The target is a nucleotidyltransferase domain-containing protein from the TACK group of archaea, possibly just one domain of it: MSLEKIKEPYRSLIEKLLDLLLSKLGDKLVSVIVYGSVARGSARKDSDIDLLIIAESLPKSRMMRQKLFLSIEGNLEPLMNDLWDKGFYLDFSPIMLSPEEASKIRPIYLDMVEDSIILYDKNGFFKSRLNGVT

The starting binder is a nanobody, numbered sequentially along its chain: DVQLQESGGGLVQAGGSLRLSCAASGSLFDFFRVGWWRQAPGKEREFVARIKANGEIRLADSVKGRFTISIDSAENTLALQMNRLKPEDTAVYYCFAHDGGYYWGQGTQVTVSS

Backbone model:
């Protein structure tokens, strides 16, 4: 479990999001990865929390994927409001892919080889994809 | 793929107002969120405001009560109404849209003179 590599206040927020993703998506959830400045430990107060979420049976529509994530994120609103009041102008920046979409080599994976933190990875799905990039 | 173009920048005296607009080549409602960042000379880029697809609005503390962000659905434009402008608001203002990645406009200069 690599969650301890993430600094507060991002760690607690991301832990709650992971719990909500598992609760909402269950066995359909395949992988959750943090990348970008939060994963590198170089986030500013106004940095995004960059996420890759791989799940089965995602809606094909971009708009429906947005609605799905926003419904999950909405449960974090009180905590996110508190962080905004403290000057952390953070938002989640999710990329949501099906396993089929994620099986192709994607340019974003090159940014994840050395600096990503894998929070959840059913059967090593994403880890084997990342090894194939090198 | 998505093109964003800011307009409405210019020179204004302190206490004045400006309205920035951002036109998009695709529907603004297709993005997870849209908003504004700014960068003053010699300073790092700084968050200003954003609005999510569900209508949730957030503004930086430095602009709260003075700036308003909105989407004009009929014109498919994102707006930033800037009131009670201060010299420290002087910056290039960038429109952004986010859906798995960022799309940025080219920026519009806002200069607030004392």
């Amino acid at each position: 479990m690599s969650l301890e590599k993430i600094k507060e206040p991002y760690r607690s927020l991301i832990e709650k999001l992971l719990d909500l993703l598992l609760s909402k998506l269950g066995d359909k959830l395949v992988s959750v990865i943090v990348y970008g400045s939060v994963a590198r430990g170089s986030a500013r107060k106004d940095s995004d929390i960059d996420l890759l979420i791989i799940a089965e049976s995602l809606p094909k529509s971009r708009m429906m994927r947005q609605k799905l994530f926003l419904s999950i994120e909405g449960n974090l609103e009180p905590l996110m409001n508190d962080l905004w009041d403290k000057g952390f102008y953070l938002d989640f920046s999710p990329i949501m892919l099906s396993p089929e979409e994620a099986s192709k080599i994607r340019p974003i994976y090159l940014d994840m080889v050395e600096d990503s933190i894998i929070l959840y990875d059913k059967n090593g799905f994403f880890k084997s994809r990342l090894n194939g990039v090198t | 793929d998505v093109q964003l173009q800011e307009s409405g920048g210019g020179l204004v005296q302190a206490g004045g107002s400006l309205r920035l607009s951002c036109a998009a080549s695709g529907s603004l409602f297709d993005f997870f969120r849209v908003g504004w960042w700014r960068q003053a000379p010699g300073k790092e880029r700084e968050f200003v405001a954003r609005i999510k697809a569900n209508g949730e609005i957030r503004l930086a503390d430095s602009v709260k009560g003075r700036f308003t962000i909105s989407i004009d659905s009929a014109e498919n434009t994102l707006a930033l109404q800037m009131n009670r402008l201060k010299p420290e608001d002087t910056a290039v203002y960038y429109c952004f849209a986010h859906d798995g990645g960022y799309y940025w406009g080219q920026g519009t200069q806002v200069t607030v003179s004392s």

All structures and binding effects here are computed by a model, not measured.

Problem. In the binder's CDR3, G100 only grazes target P94 and I95. What does G100→N do?

Solution. The predicted effect is positive, and this design becomes the reference against which the next step is judged. N100 packs against target I95, while binder D30 gains a salt bridge to target R62 and binder D99 a hydrogen bond to target Q66. Replacing flexible glycine may steady the loop.

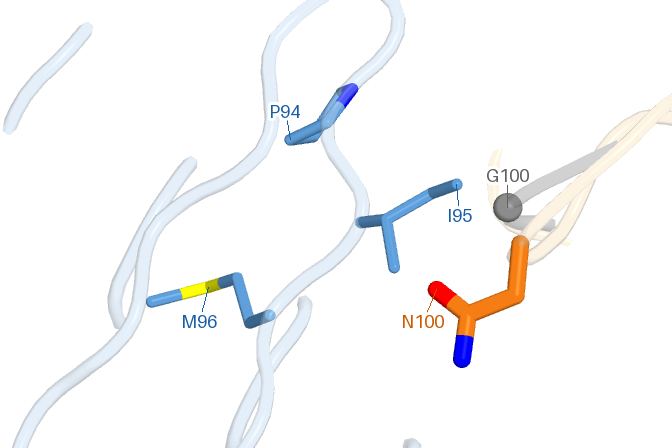
G100→N beside target P94, I95 and M96, with the old side chain gray, the new one orange and target residues blue. Each close-up shows one of several predicted models, with close polar atoms joined by dashes; the text follows the consensus of the predictions, so the two can differ.

Problem. F32 in CDR1 rests against target Q66, F69, L70 and P94. How does F32→N fare?

Solution. It comes out far behind in the prediction. N32 keeps only the contact with Q66. A small polar amide probably cannot cover this largely hydrophobic patch as the ring does.

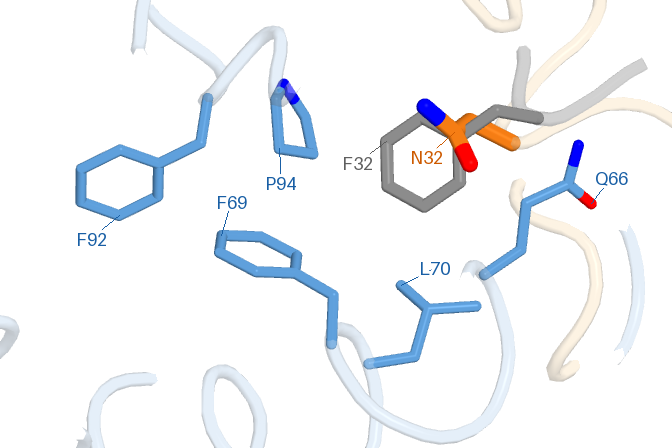
F32→N with target Q66, F69, L70 and P94.

Problem. D99 in CDR3 forms a salt bridge with target R62 and a hydrogen bond with target Q66. What follows from D99→N?

Solution. The predicted effect is strongly negative. N99 hardly reaches either partner, and binder D30 also loses its bridge to R62. Since asparagine is about the size of aspartate, the missing charge is the likely cause.

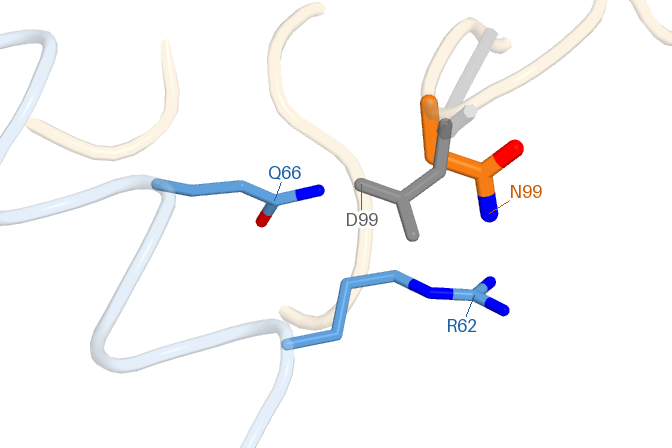
D99→N with target R62 and Q66.

Problem. With D99 again paired to target R62 and Q66, what does D99→T do?

Solution. This too falls far behind in the prediction. T99 hydrogen-bonds to Q66 but offers R62 no counter-charge, suggesting that the hydrogen bond alone is insufficient.

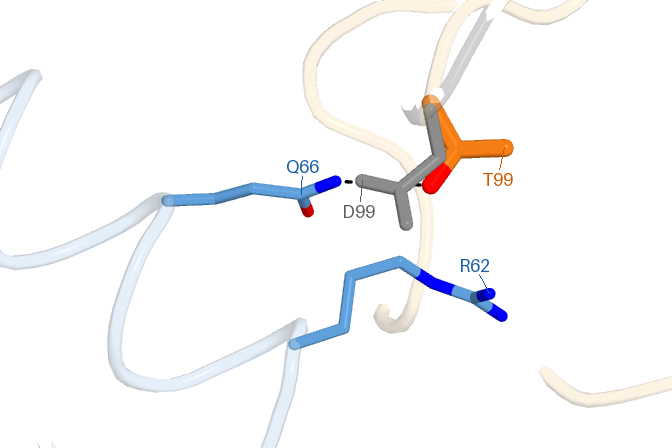
D99→T with target R62 and Q66.

Problem. R50 in CDR2 makes a salt bridge with target D91. What is the effect of R50→N?

Solution. The predicted effect is negative. N50 hydrogen-bonds to D91, but the salt bridge goes, as does the one from binder R33 to the same aspartate. Arginine's long reach and broad charged tip may help organize this cluster.

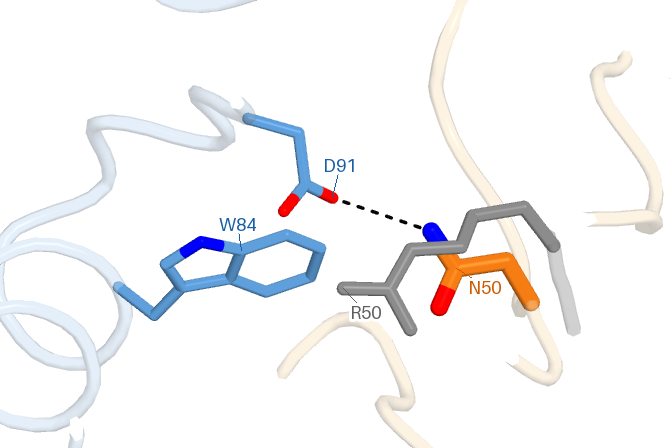
R50→N with target W84 and D91.

Problem. A53 in CDR2 just brushes target Q66 and L70. How does A53→I compare?

Solution. The prediction is essentially unchanged, and the reference keeps alanine. I53 touches those residues just as lightly, so its extra bulk apparently finds nothing to fill.

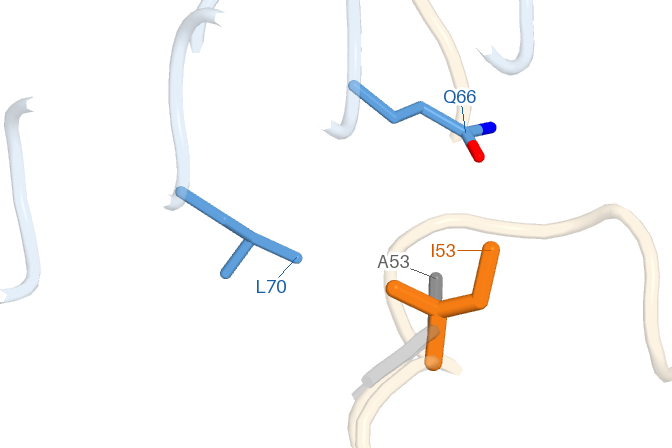
A53→I with target Q66 and L70.

Problem. R58 in CDR2 hydrogen-bonds to target N81 and lies against target W84. What happens with R58→Q?

Solution. The design comes out well behind in the prediction, and the binder shifts on the target. Q58 keeps the bond to N81 but leaves W84, while binder R33 trades target D48 and S93 for E73. Arginine lying against the tryptophan ring may help fix the binder's orientation.

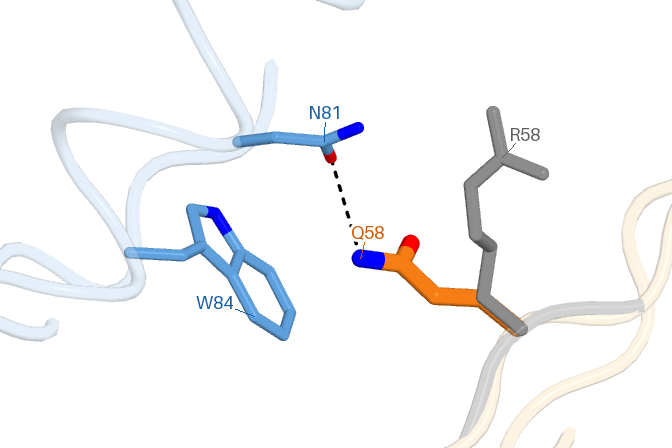
R58→Q with target N81 and W84, the old binder overlaid on the new pose.

Problem. F29 in CDR1 has no lasting contact with the target. What does F29→E do?

Solution. It comes out ahead in the prediction and joins N100 in the reference. E29 has no lasting contact either, so the contacts do not explain the gain.

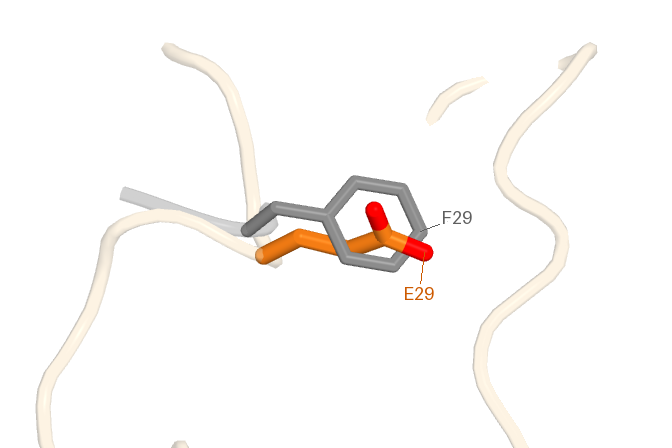
F29→E, with no target residue near enough to draw.

Problem. R33 in CDR1 forms salt bridges with target D48 and D91, and hydrogen-bonds to target S93 and the backbone of F92. How does R33→Y fare?

Solution. The predicted effect is strongly negative, and the model finds no reliable placement for the binder. New contacts cannot be read, but tyrosine lacks the positive charge that probably suits these aspartates.

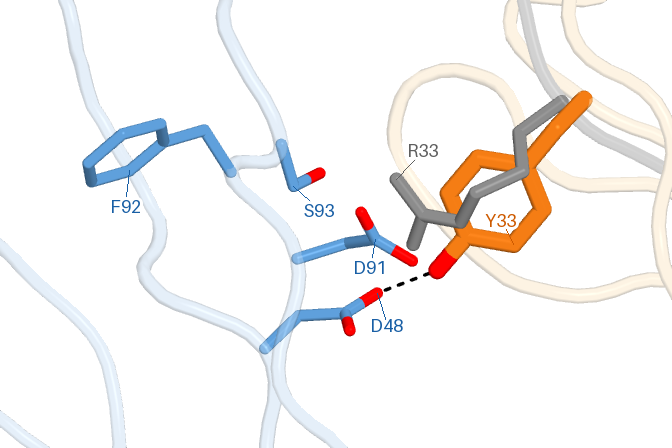
R33→Y with target D48, D91, F92 and S93.

Problem. Starting again from R33 and its links to target D48, D91, F92 and S93, what does R33→N give?

Solution. Again the design lands far behind in the prediction, with its docking uncertain. Asparagine can donate hydrogen bonds, but is presumably too short and too neutral to span this site.

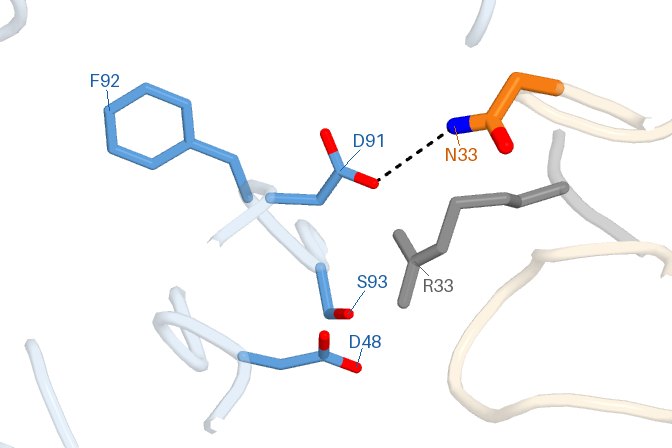
R33→N with target D48, D91, F92 and S93.

Problem. D99 still engages target R62 and Q66. What is the result of D99→Y?

Solution. The predicted effect is large and negative. Y99 packs against both residues, but without the salt bridge or hydrogen bond. Amide, hydroxyl and aromatic side chains all fall short here, pointing to a need for negative charge.

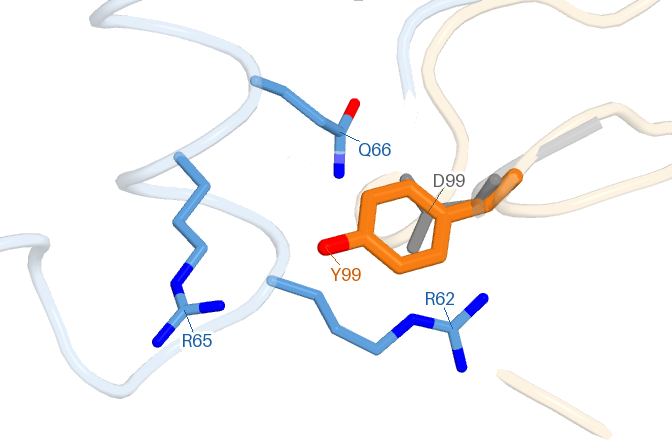
D99→Y with target R62, R65 and Q66.

Problem. In the current reference, N100 packs on target I95 and hydrogen-bonds to the backbone of target M96. What does N100→R change?

Solution. The two are level in the prediction, so N100 stays. R100 keeps the packing, drops the hydrogen bond and brings its charge near target R106, which is also positive. This position seems tolerant.

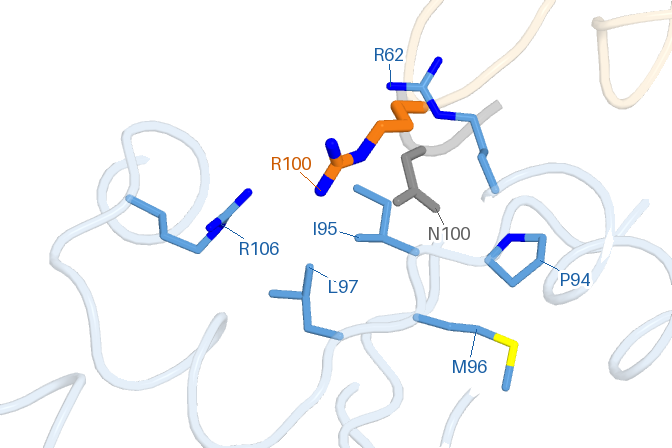
N100→R with target I95, M96 and R106.

Problem. Binder R50 is paired with target D91. How does R50→K compare?

Solution. It comes out far behind in the prediction, although K50 keeps the salt bridge and adds packing on target W84. Elsewhere, binder E44 loses its bridge to target R44, and binder E56 and D61 approach the like charges of target E73 and D85, respectively. Charge alone is apparently not enough, and arginine's shape may set how the surrounding interface sits.

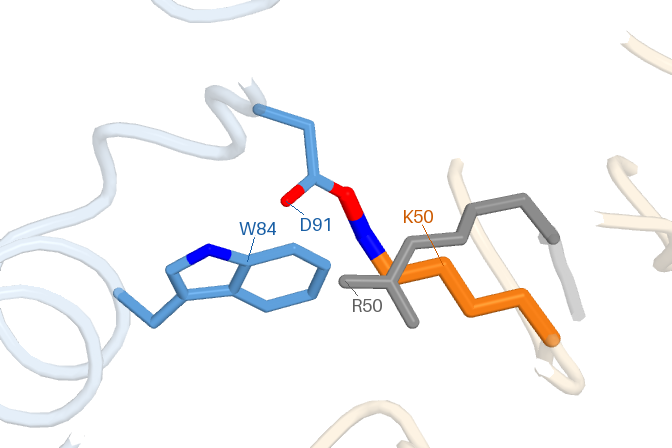
R50→K with target W84 and D91.

Problem. R33 reaches target D48, D91, F92 and S93 through its side chain. What follows from R33→G?

Solution. The predicted effect is heavily negative, again without a trustworthy binding pose. With large, small and absent side chains faring alike, the loss of arginine's own interactions is the likeliest explanation.

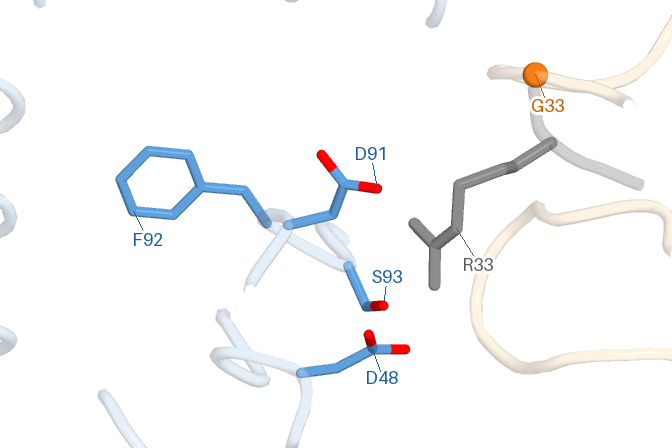
R33→G with target D48, D91, F92 and S93.

Problem. Y102 in CDR3 packs on target D48 and hydrogen-bonds to it and to target S93. What does Y102→I do?

Solution. The design drops far behind in the prediction. I102 makes no stable target contact, and binder F47 loses its hold on target D46. Isoleucine is shorter and has no hydroxyl, which probably leaves it unable to engage this polar surface.

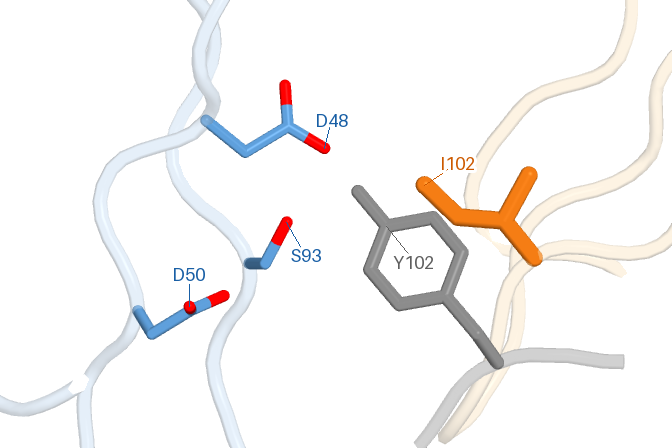
Y102→I with target D48, D50 and S93.

Problem. N100 contacts target I95 and the backbone of M96. What is the effect of N100→I?

Solution. The predicted effect is neutral, and the reference is unchanged. I100 only skims I95 and lacks the hydrogen bond. Neither contact therefore looks essential, which fits the idea that the earlier gain came from replacing glycine.

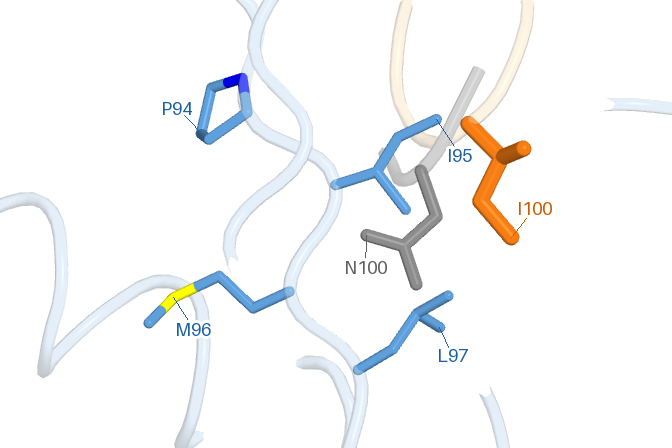
N100→I with target P94, I95 and M96.

Problem. H98 in CDR3 packs against target S93 and P94. How does H98→Y fare?

Solution. It comes out ahead in the prediction and becomes the reference. Y98 retains the packing and adds hydrogen bonds to the backbone of both residues, while binder D99 now also packs on target R62. The longer, hydroxyl-tipped side chain probably reaches backbone groups that histidine cannot.

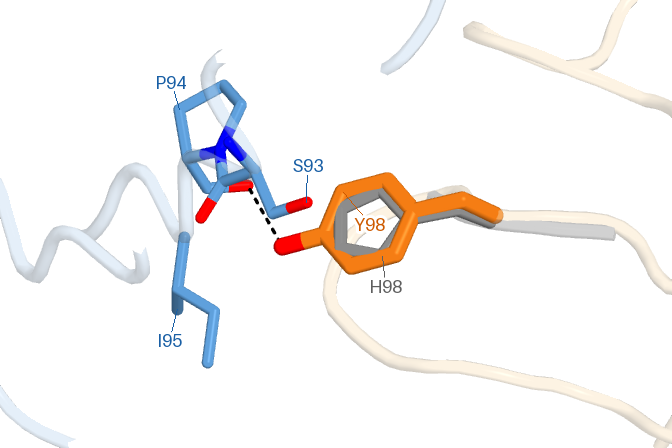
H98→Y with target S93, P94 and I95.

The best design overall carries F29→E/H98→Y/G100→N. It is far ahead of the starting binder in the prediction, and its interface is modelled with confidence.

Its sequence is: DVQLQESGGGLVQAGGSLRLSCAASGSLEDFFRVGWWRQAPGKEREFVARIKANGEIRLADSVKGRFTISIDSAENTLALQMNRLKPEDTAVYYCFAYDNGYYWGQGTQVTVSS

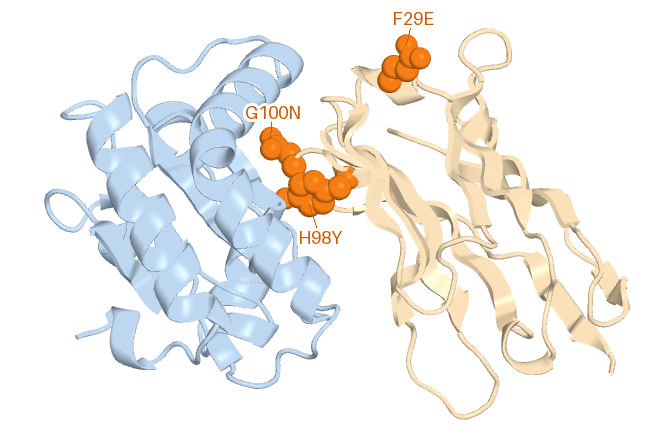
The whole final complex, with the target pale blue, the binder pale orange and side chains that differ from the start as orange spheres.

For this target, the predictions favor arginines at binder positions 33 and 50, facing the acidic site around target D48 and D91, and another at 58 against target N81 and W84. They favor aspartate at 99 opposite target R62, and phenylalanine at 32 over target F69, L70 and P94. Tyrosine suits both 98 and 102, where it combines packing with hydrogen bonds, to the target's S93 and P94 backbone from 98 and to its D48 from 102. Binder framework residues, including F47 against target D46, W84 and Y89, extend the interface but remain untested.

There is more freedom at the edges. Binder position 100 does about equally well with asparagine, arginine or isoleucine, 53 accepts alanine or isoleucine, and 29 prefers glutamate to phenylalanine for no visible reason. The predictions argue against neutralizing 33, 50, 58 or 99, giving up the rings at 32 or 102, and treating lysine as a stand-in for arginine at 50.